# Redesigning a nanobody against a Cyclobacteriaceae protein

The surface this nanobody covers is made of loops and the helix and strand residues beside them, and it mixes charged side chains, hydrophobic ones and exposed backbone. It belongs to a dinitrogenase iron-molybdenum cofactor biosynthesis domain-containing protein from a Cyclobacteriaceae bacterium. All structures and binding outcomes here are computed, not measured.

Target sequence: MKIAITSQNQRTVSGHAGRATRFVVFEVENGNVQSKSLIEVDKENTLHEFFHNPRVPGKMHPALEVDVMVTGSMGPGFVHHMAEFGIEPVMTDETDLDMVVQKYVDGTLNRLQPSAHHHHDHHH

Starting nanobody: QVQLVQSGGGLVQAGGSLRLSCAASVRYLAGYSVGWYRQAPGKQRELVADISRLGSANYADSGKGRFTISRDNAKNTVYLQMNRLKPEDTAVYYCHAKNRLNPSDNAWGQGTQVTVSS

Here is the predicted structure of the unmutated complex.
Amino acid sequence: MKIAITSQNQRTVSGHAGRATRFVVFEVENGNVQSKSLIEVDKENTLHEFFHNPRVPGKMHPALEVDVMVTGSMGPGFVHHMAEFGIEPVMTDETDLDMVVQKYVDGTLNRLQPSAHHHHDHHH
Amino acid sequence: QVQLVQSGGGLVQAGGSLRLSCAASVRYLAGYSVGWYRQAPGKQRELVADISRLGSANYADSGKGRFTISRDNAKNTVYLQMNRLKPEDTAVYYCHAKNRLNPSDNAWGQGTQVTVSS
Repeated sequence: MKIAITSQNQRTVSGHAGRATRFVVFEVENGNVQSKSLIEVDKENTLHEFFHNPRVPGKMHPALEVDVMVTGSMGPGFVHHMAEFGIEPVMTDETDLDMVVQKYVDGTLNRLQPSAHHHHDHHH
Repeated sequence: QVQLVQSGGGLVQAGGSLRLSCAASVRYLAGYSVGWYRQAPGKQRELVADISRLGSANYADSGKGRFTISRDNAKNTVYLQMNRLKPEDTAVYYCHAKNRLNPSDNAWGQGTQVTVSS
């Protein structure tokens, strides 16, 4: 199982999944981390850019080759695209990457609702 | 509601090869596991090979070492390469796609005849 976490500094969870340029990817088997890697893309090659441009046959964004996408924030359009690719979207307030992975595996990771934070934080 | 279109079947001489294709028309197949099944007249449909959405393949004993399942998610297509075909491989072949996150979202292709000559 591959768990991607959006992380601009590679130490803590970052937000704005569609605009992320760095993803820390954990490969997990039987509840144990097997490897940790980095996906890095230019700001012209974010998932937002990939979804807004016509698809090129034979070309796949590297961040789509994962099972779970964890981020600090995402919109409903991003959630829709994750579902199209069979990727479980998870929005969380957990900041530590290793704790995200451990709590995800244990089923204890705090999960936020995307629309609640986007709507209410800007008007109150 | 995935929809699948199959191609690549036909008549081939024993020892020959065929490549079957299964393409999705309305959804991204990248979210689906895909299996190839076959059914000979009067027999039950049986699994031949399957592939996970990230490319892990499994094979039934009947085609192991002769058949290769592969996927190209960017082309929205799954393939079954069948080599060293035998008369006992004669059947209608079906692809089946199942959504990883929603197993009730699944579909069968229309079927394609494979006939290995006398």

Numbering runs sequentially along each chain rather than by an antibody scheme, and every replacement is in the binder. At the start, the binder touches the target with Y28 and A30 in CDR1, R53 and L54 in CDR2, A74 in the framework, and R100 and L101 in CDR3.

## 1. R53T

R53T underperforms the starting design in silico by a wide margin. The CDR2 arginine forms a salt bridge with target D67 and hydrogen bonds to the backbone of target V66, F85 and G86. Threonine is short and uncharged, which probably explains why the variant has no reliable pose.

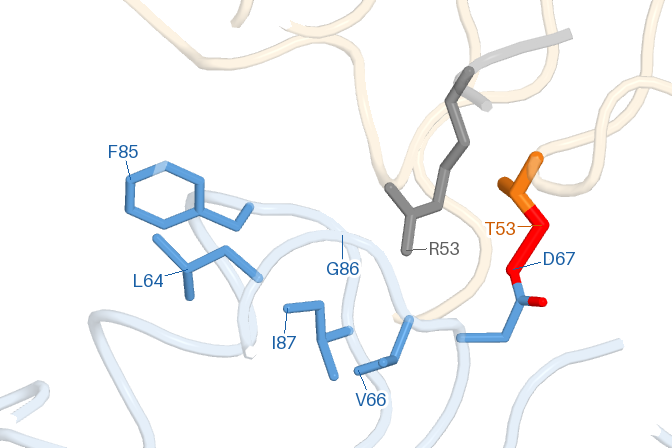
R53T near target V66, D67, F85 and G86, with the old side chain gray, the new one orange and target residues blue. The close-ups each come from a single predicted structure, whose polar contacts are dashed; a bond that most other predictions lack is treated as absent in the text.

## 2. G31N/L101H

G31N/L101H also falls far below the start. Binder G31 only grazes target E84, F85 and G86, while L101 rests on target G86. The variant cannot be placed with confidence, and the effects of the two replacements cannot be separated.

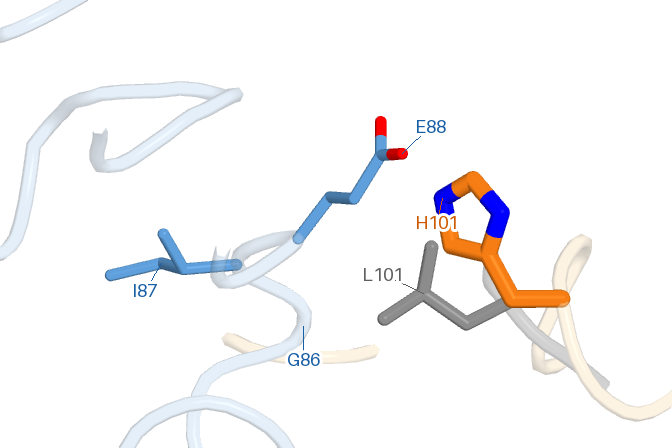
L101H, laid onto the earlier design's pose, beside target G86, I87 and E88.

## 3. A30M

A30M outperforms the start in silico and is carried forward. In CDR1, alanine touches only target F85, whereas methionine also reaches target M60, L64 and E65. Its long, flexible side chain seems to suit this largely hydrophobic patch. Binder L101 also gains contact with target I87.

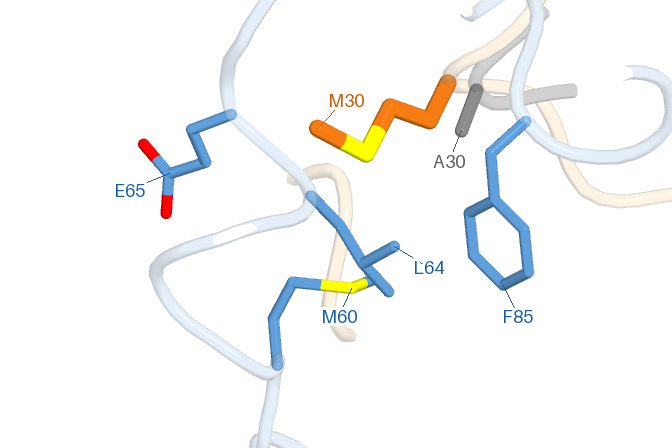
A30M among target M60, L64, E65 and F85.

## 4. L54Y

With L54Y, the binder heavily underperforms the best design so far. The CDR2 leucine lies against target E65 and V66, and no dependable pose emerges with tyrosine. The rigid ring may be too bulky here, so leucine stays.

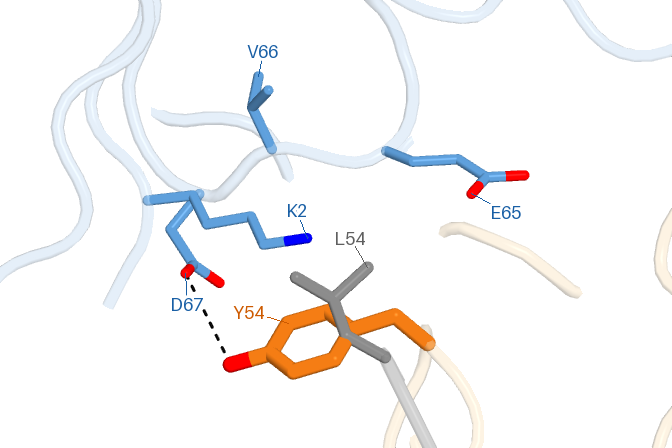
L54Y beside target K2, E65, V66 and D67.

## 5. R53W/L101F

R53W/L101F underperforms badly in silico and is dropped. Tryptophan cannot reproduce the arginine's salt bridge to target D67, and phenylalanine replaces a leucine that touches target G86 and I87. The resulting pose is uncertain. Design 1 makes the loss of R53 a plausible cause, though this pair does not isolate it.

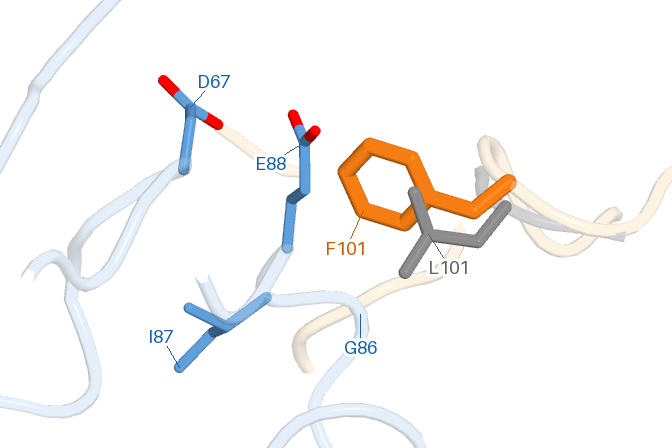
L101F, laid onto the earlier design's pose, near target D67, G86, I87 and E88.

## 6. G31I

G31I underperforms the best design so far and is not kept. Isoleucine presses against target F85 and G86, which glycine only brushes, and binder R27 gains a salt bridge to target E84. However, binder M30 loses target L64 and E65, and binder A74 loses target G58. The added side chain may shift how CDR1 sits.

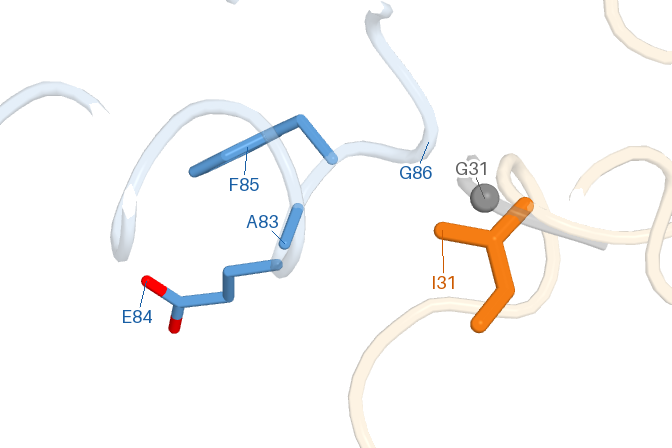
G31I next to target A83, E84, F85 and G86.

## 7. Y28Q/N106Q

Y28Q/N106Q outperforms the best design so far in silico, and both replacements are kept. Q28 gives up the tyrosine's hydrogen bond and packing with target R55 but stays against target E84 and F85. Binder R27 now packs against target E84 and forms a salt bridge with it, and binder L101 reaches target A83. Position 106, in CDR3, has no lasting target contact before or after. The contacts point toward CDR1, but neither replacement is tested alone.

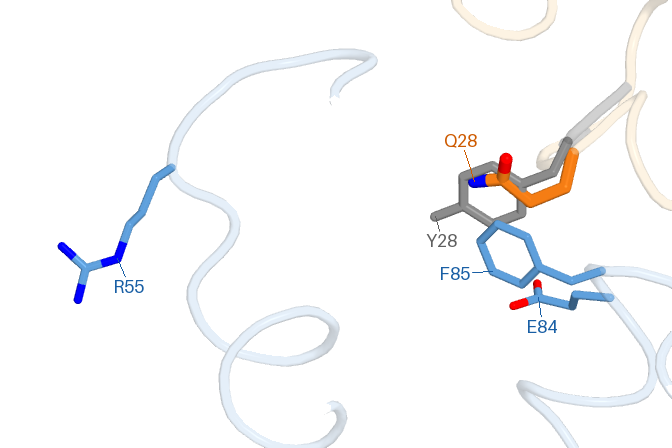
Y28Q with target R55, E84 and F85.

## 8. G31S

G31S underperforms by a large margin, so glycine remains. Serine hydrogen bonds to the backbone of target E84 and touches target F85, but binder R27 and Q28 lose their contacts with E84, including the salt bridge. Since small serine and bulky isoleucine both cost contacts elsewhere, the loop may depend on a shape or close approach that glycine allows.

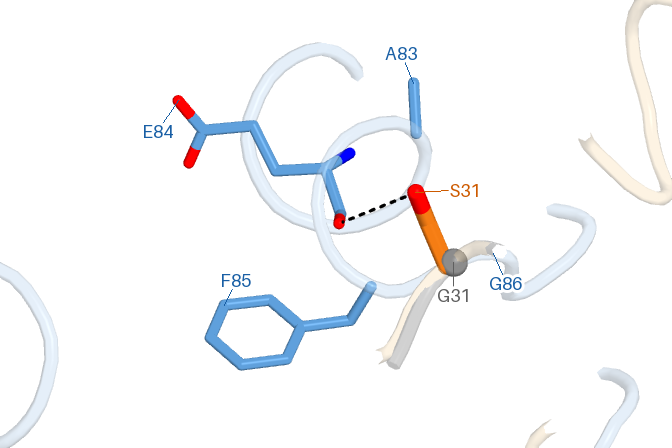
G31S next to target A83, E84, F85 and G86.

## 9. L101F

On its own, L101F outperforms the best design so far and is carried forward. The CDR3 leucine touches target A83 and G86, while phenylalanine lies along target G86, I87 and E88. A flat ring may cover this stretch better, particularly where glycine leaves the backbone exposed. The result also strengthens the suspicion that R53W causes the drop in design 5.

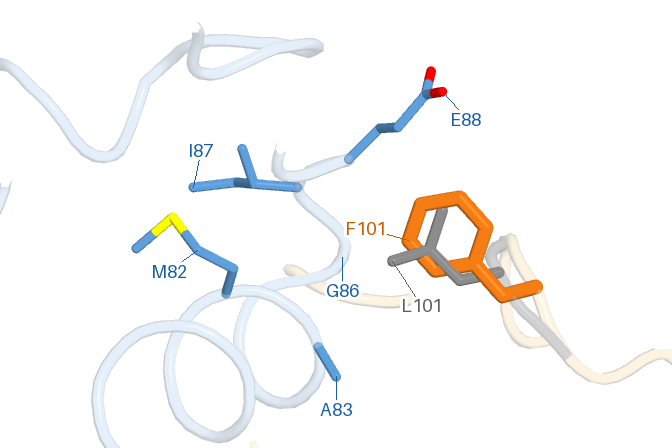
L101F near target M82, A83, G86, I87 and E88.

## 10. M30A/R100L

The M30A/R100L design greatly underperforms in silico and is set aside. Alanine lacks methionine's reach toward target M60, L64 and E65. Leucine's side chain cannot make hydrogen bonds, whereas R100 makes them to the backbone of target D67 and G86. No convincing pose remains, and either loss could be responsible.

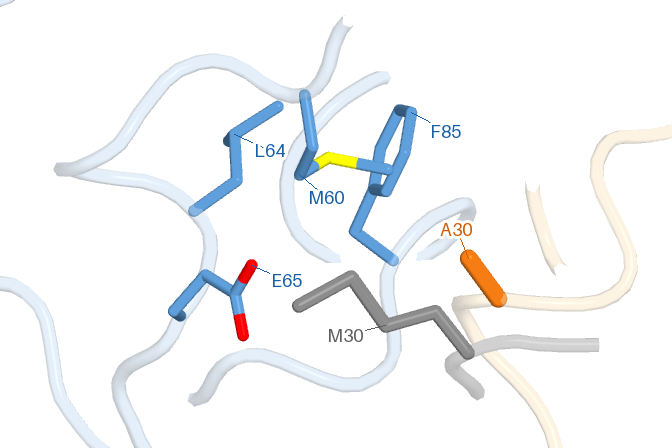
M30A among target M60, L64, E65 and F85.

## 11. L29I

L29I outperforms the best design so far and is retained. Neither side chain holds a steady contact with the target, but binder A74 gains a backbone-to-backbone hydrogen bond with target G58. Direct contacts do not explain the gain, though the branched isoleucine might adjust CDR1 and with it the binder's seating.

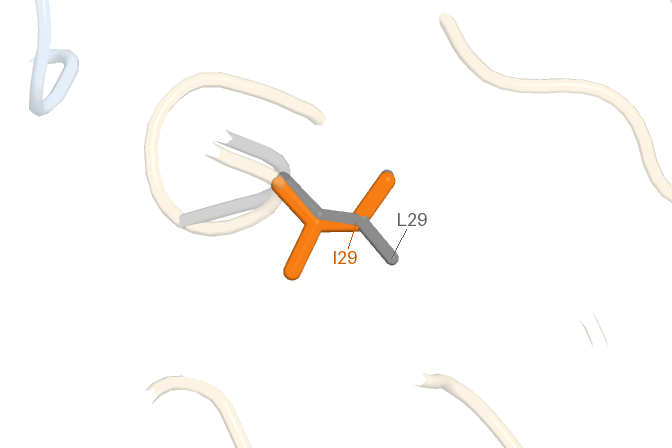
L29I, with no target residue close enough to be drawn.

## 12. R100G

R100G sharply underperforms in silico, and arginine stays. R100 lies against target D67 and hydrogen bonds to the backbone of D67 and G86, whereas glycine hardly reaches G86. Binder M30 loses target L64, and binder R53 and A74 lose their hydrogen bonds to target G86 and G58, respectively. New contacts to target L64 and A83 form elsewhere but apparently do not compensate.

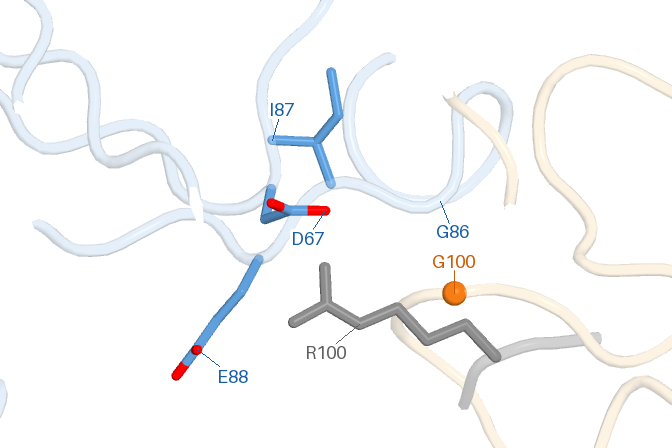
R100G beside target D67, G86, I87 and E88.

## 13. R53Y/R100K

R53Y/R100K lands far behind the best design so far and is discarded. Both arginines that engage target D67 and G86 are gone, and the binder has no trustworthy placement. Keeping a positive charge at position 100 is not enough in this pair, but lysine alone is untested.

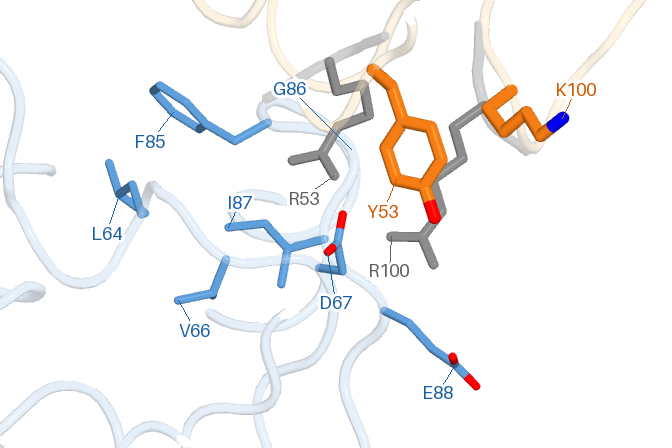
R53Y/R100K, laid onto the earlier design's pose, near target V66, D67, F85 and G86.

## 14. L54M/R100S

With L54M/R100S, the design strongly underperforms, and neither replacement is kept. Methionine touches target E65 but no longer V66, and serine only skims target G86. Binder R53 loses its salt bridge to target D67 and its hydrogen bond to G86, while binder M30 loses target L64. Much of this resembles design 12, suggesting that losing R100 contributes, although L54M may as well.

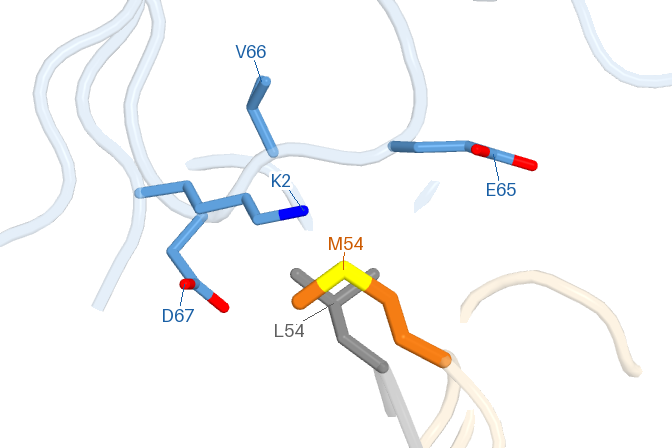
L54M beside target K2, E65, V66 and D67.

## 15. F101L

The reversal F101L underperforms by a wide margin in silico, so phenylalanine stays. Leucine touches the same target residues, G86, I87 and E88, though binder R100 no longer packs against target D67. These contacts hardly explain so large a drop. The ring may fit more closely or help position the neighboring arginine.

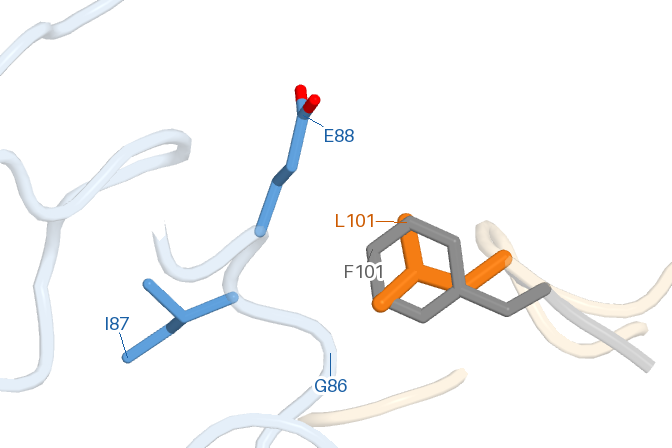
F101L with target G86, I87 and E88.

## 16. N99Y

N99Y outperforms the best design so far in silico and is adopted. The CDR3 asparagine has no persistent target contact, while tyrosine hydrogen bonds to the backbone of target A83. Its greater length probably brings this helix residue within reach.

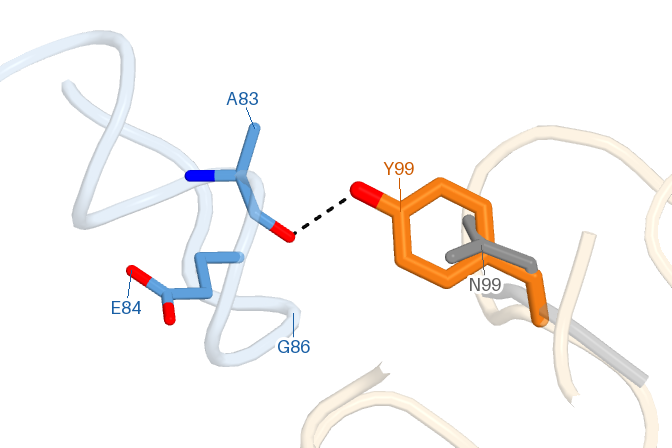
N99Y near target A83, E84 and G86.

## The resulting design

The best design overall is design 16, which carries Y28Q/L29I/A30M/N99Y/L101F/N106Q. It far outperforms the start in silico, and its interface is predicted with confidence.

Final sequence: QVQLVQSGGGLVQAGGSLRLSCAASVRQIMGYSVGWYRQAPGKQRELVADISRLGSANYADSGKGRFTISRDNAKNTVYLQMNRLKPEDTAVYYCHAKYRFNPSDQAWGQGTQVTVSS

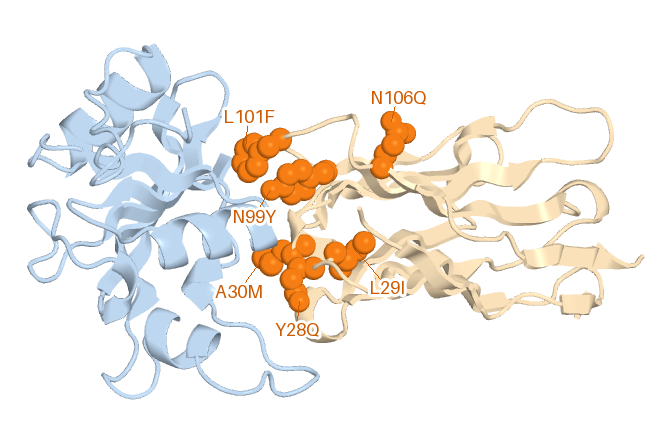
The whole final complex, with the target pale blue, the binder pale orange and the side chains that differ from the start as orange spheres.

## What this target wants from a binder

The predictions favor arginines at binder positions 53 and 100, where long, positive hydrogen-bond donors meet target D67 and the backbone around G86. Beside this polar center they favor hydrophobic coverage: methionine at 30 against target M60, L64 and F85, leucine at 54 against target E65 and V66, and phenylalanine at 101 along target G86 to E88.

At the edges, they favor tyrosine at 99 for the backbone of target A83, while framework A74 rests against target G58 and K59. Isoleucine at 29 appears to help indirectly, and the glutamines at 28 and 106 are supported only as a pair.

The predictions argue against replacing either arginine, adding a side chain at binder G31, placing tyrosine at 54 or returning to leucine at 101. As position 31 suggests, a new contact has to be weighed against those it displaces.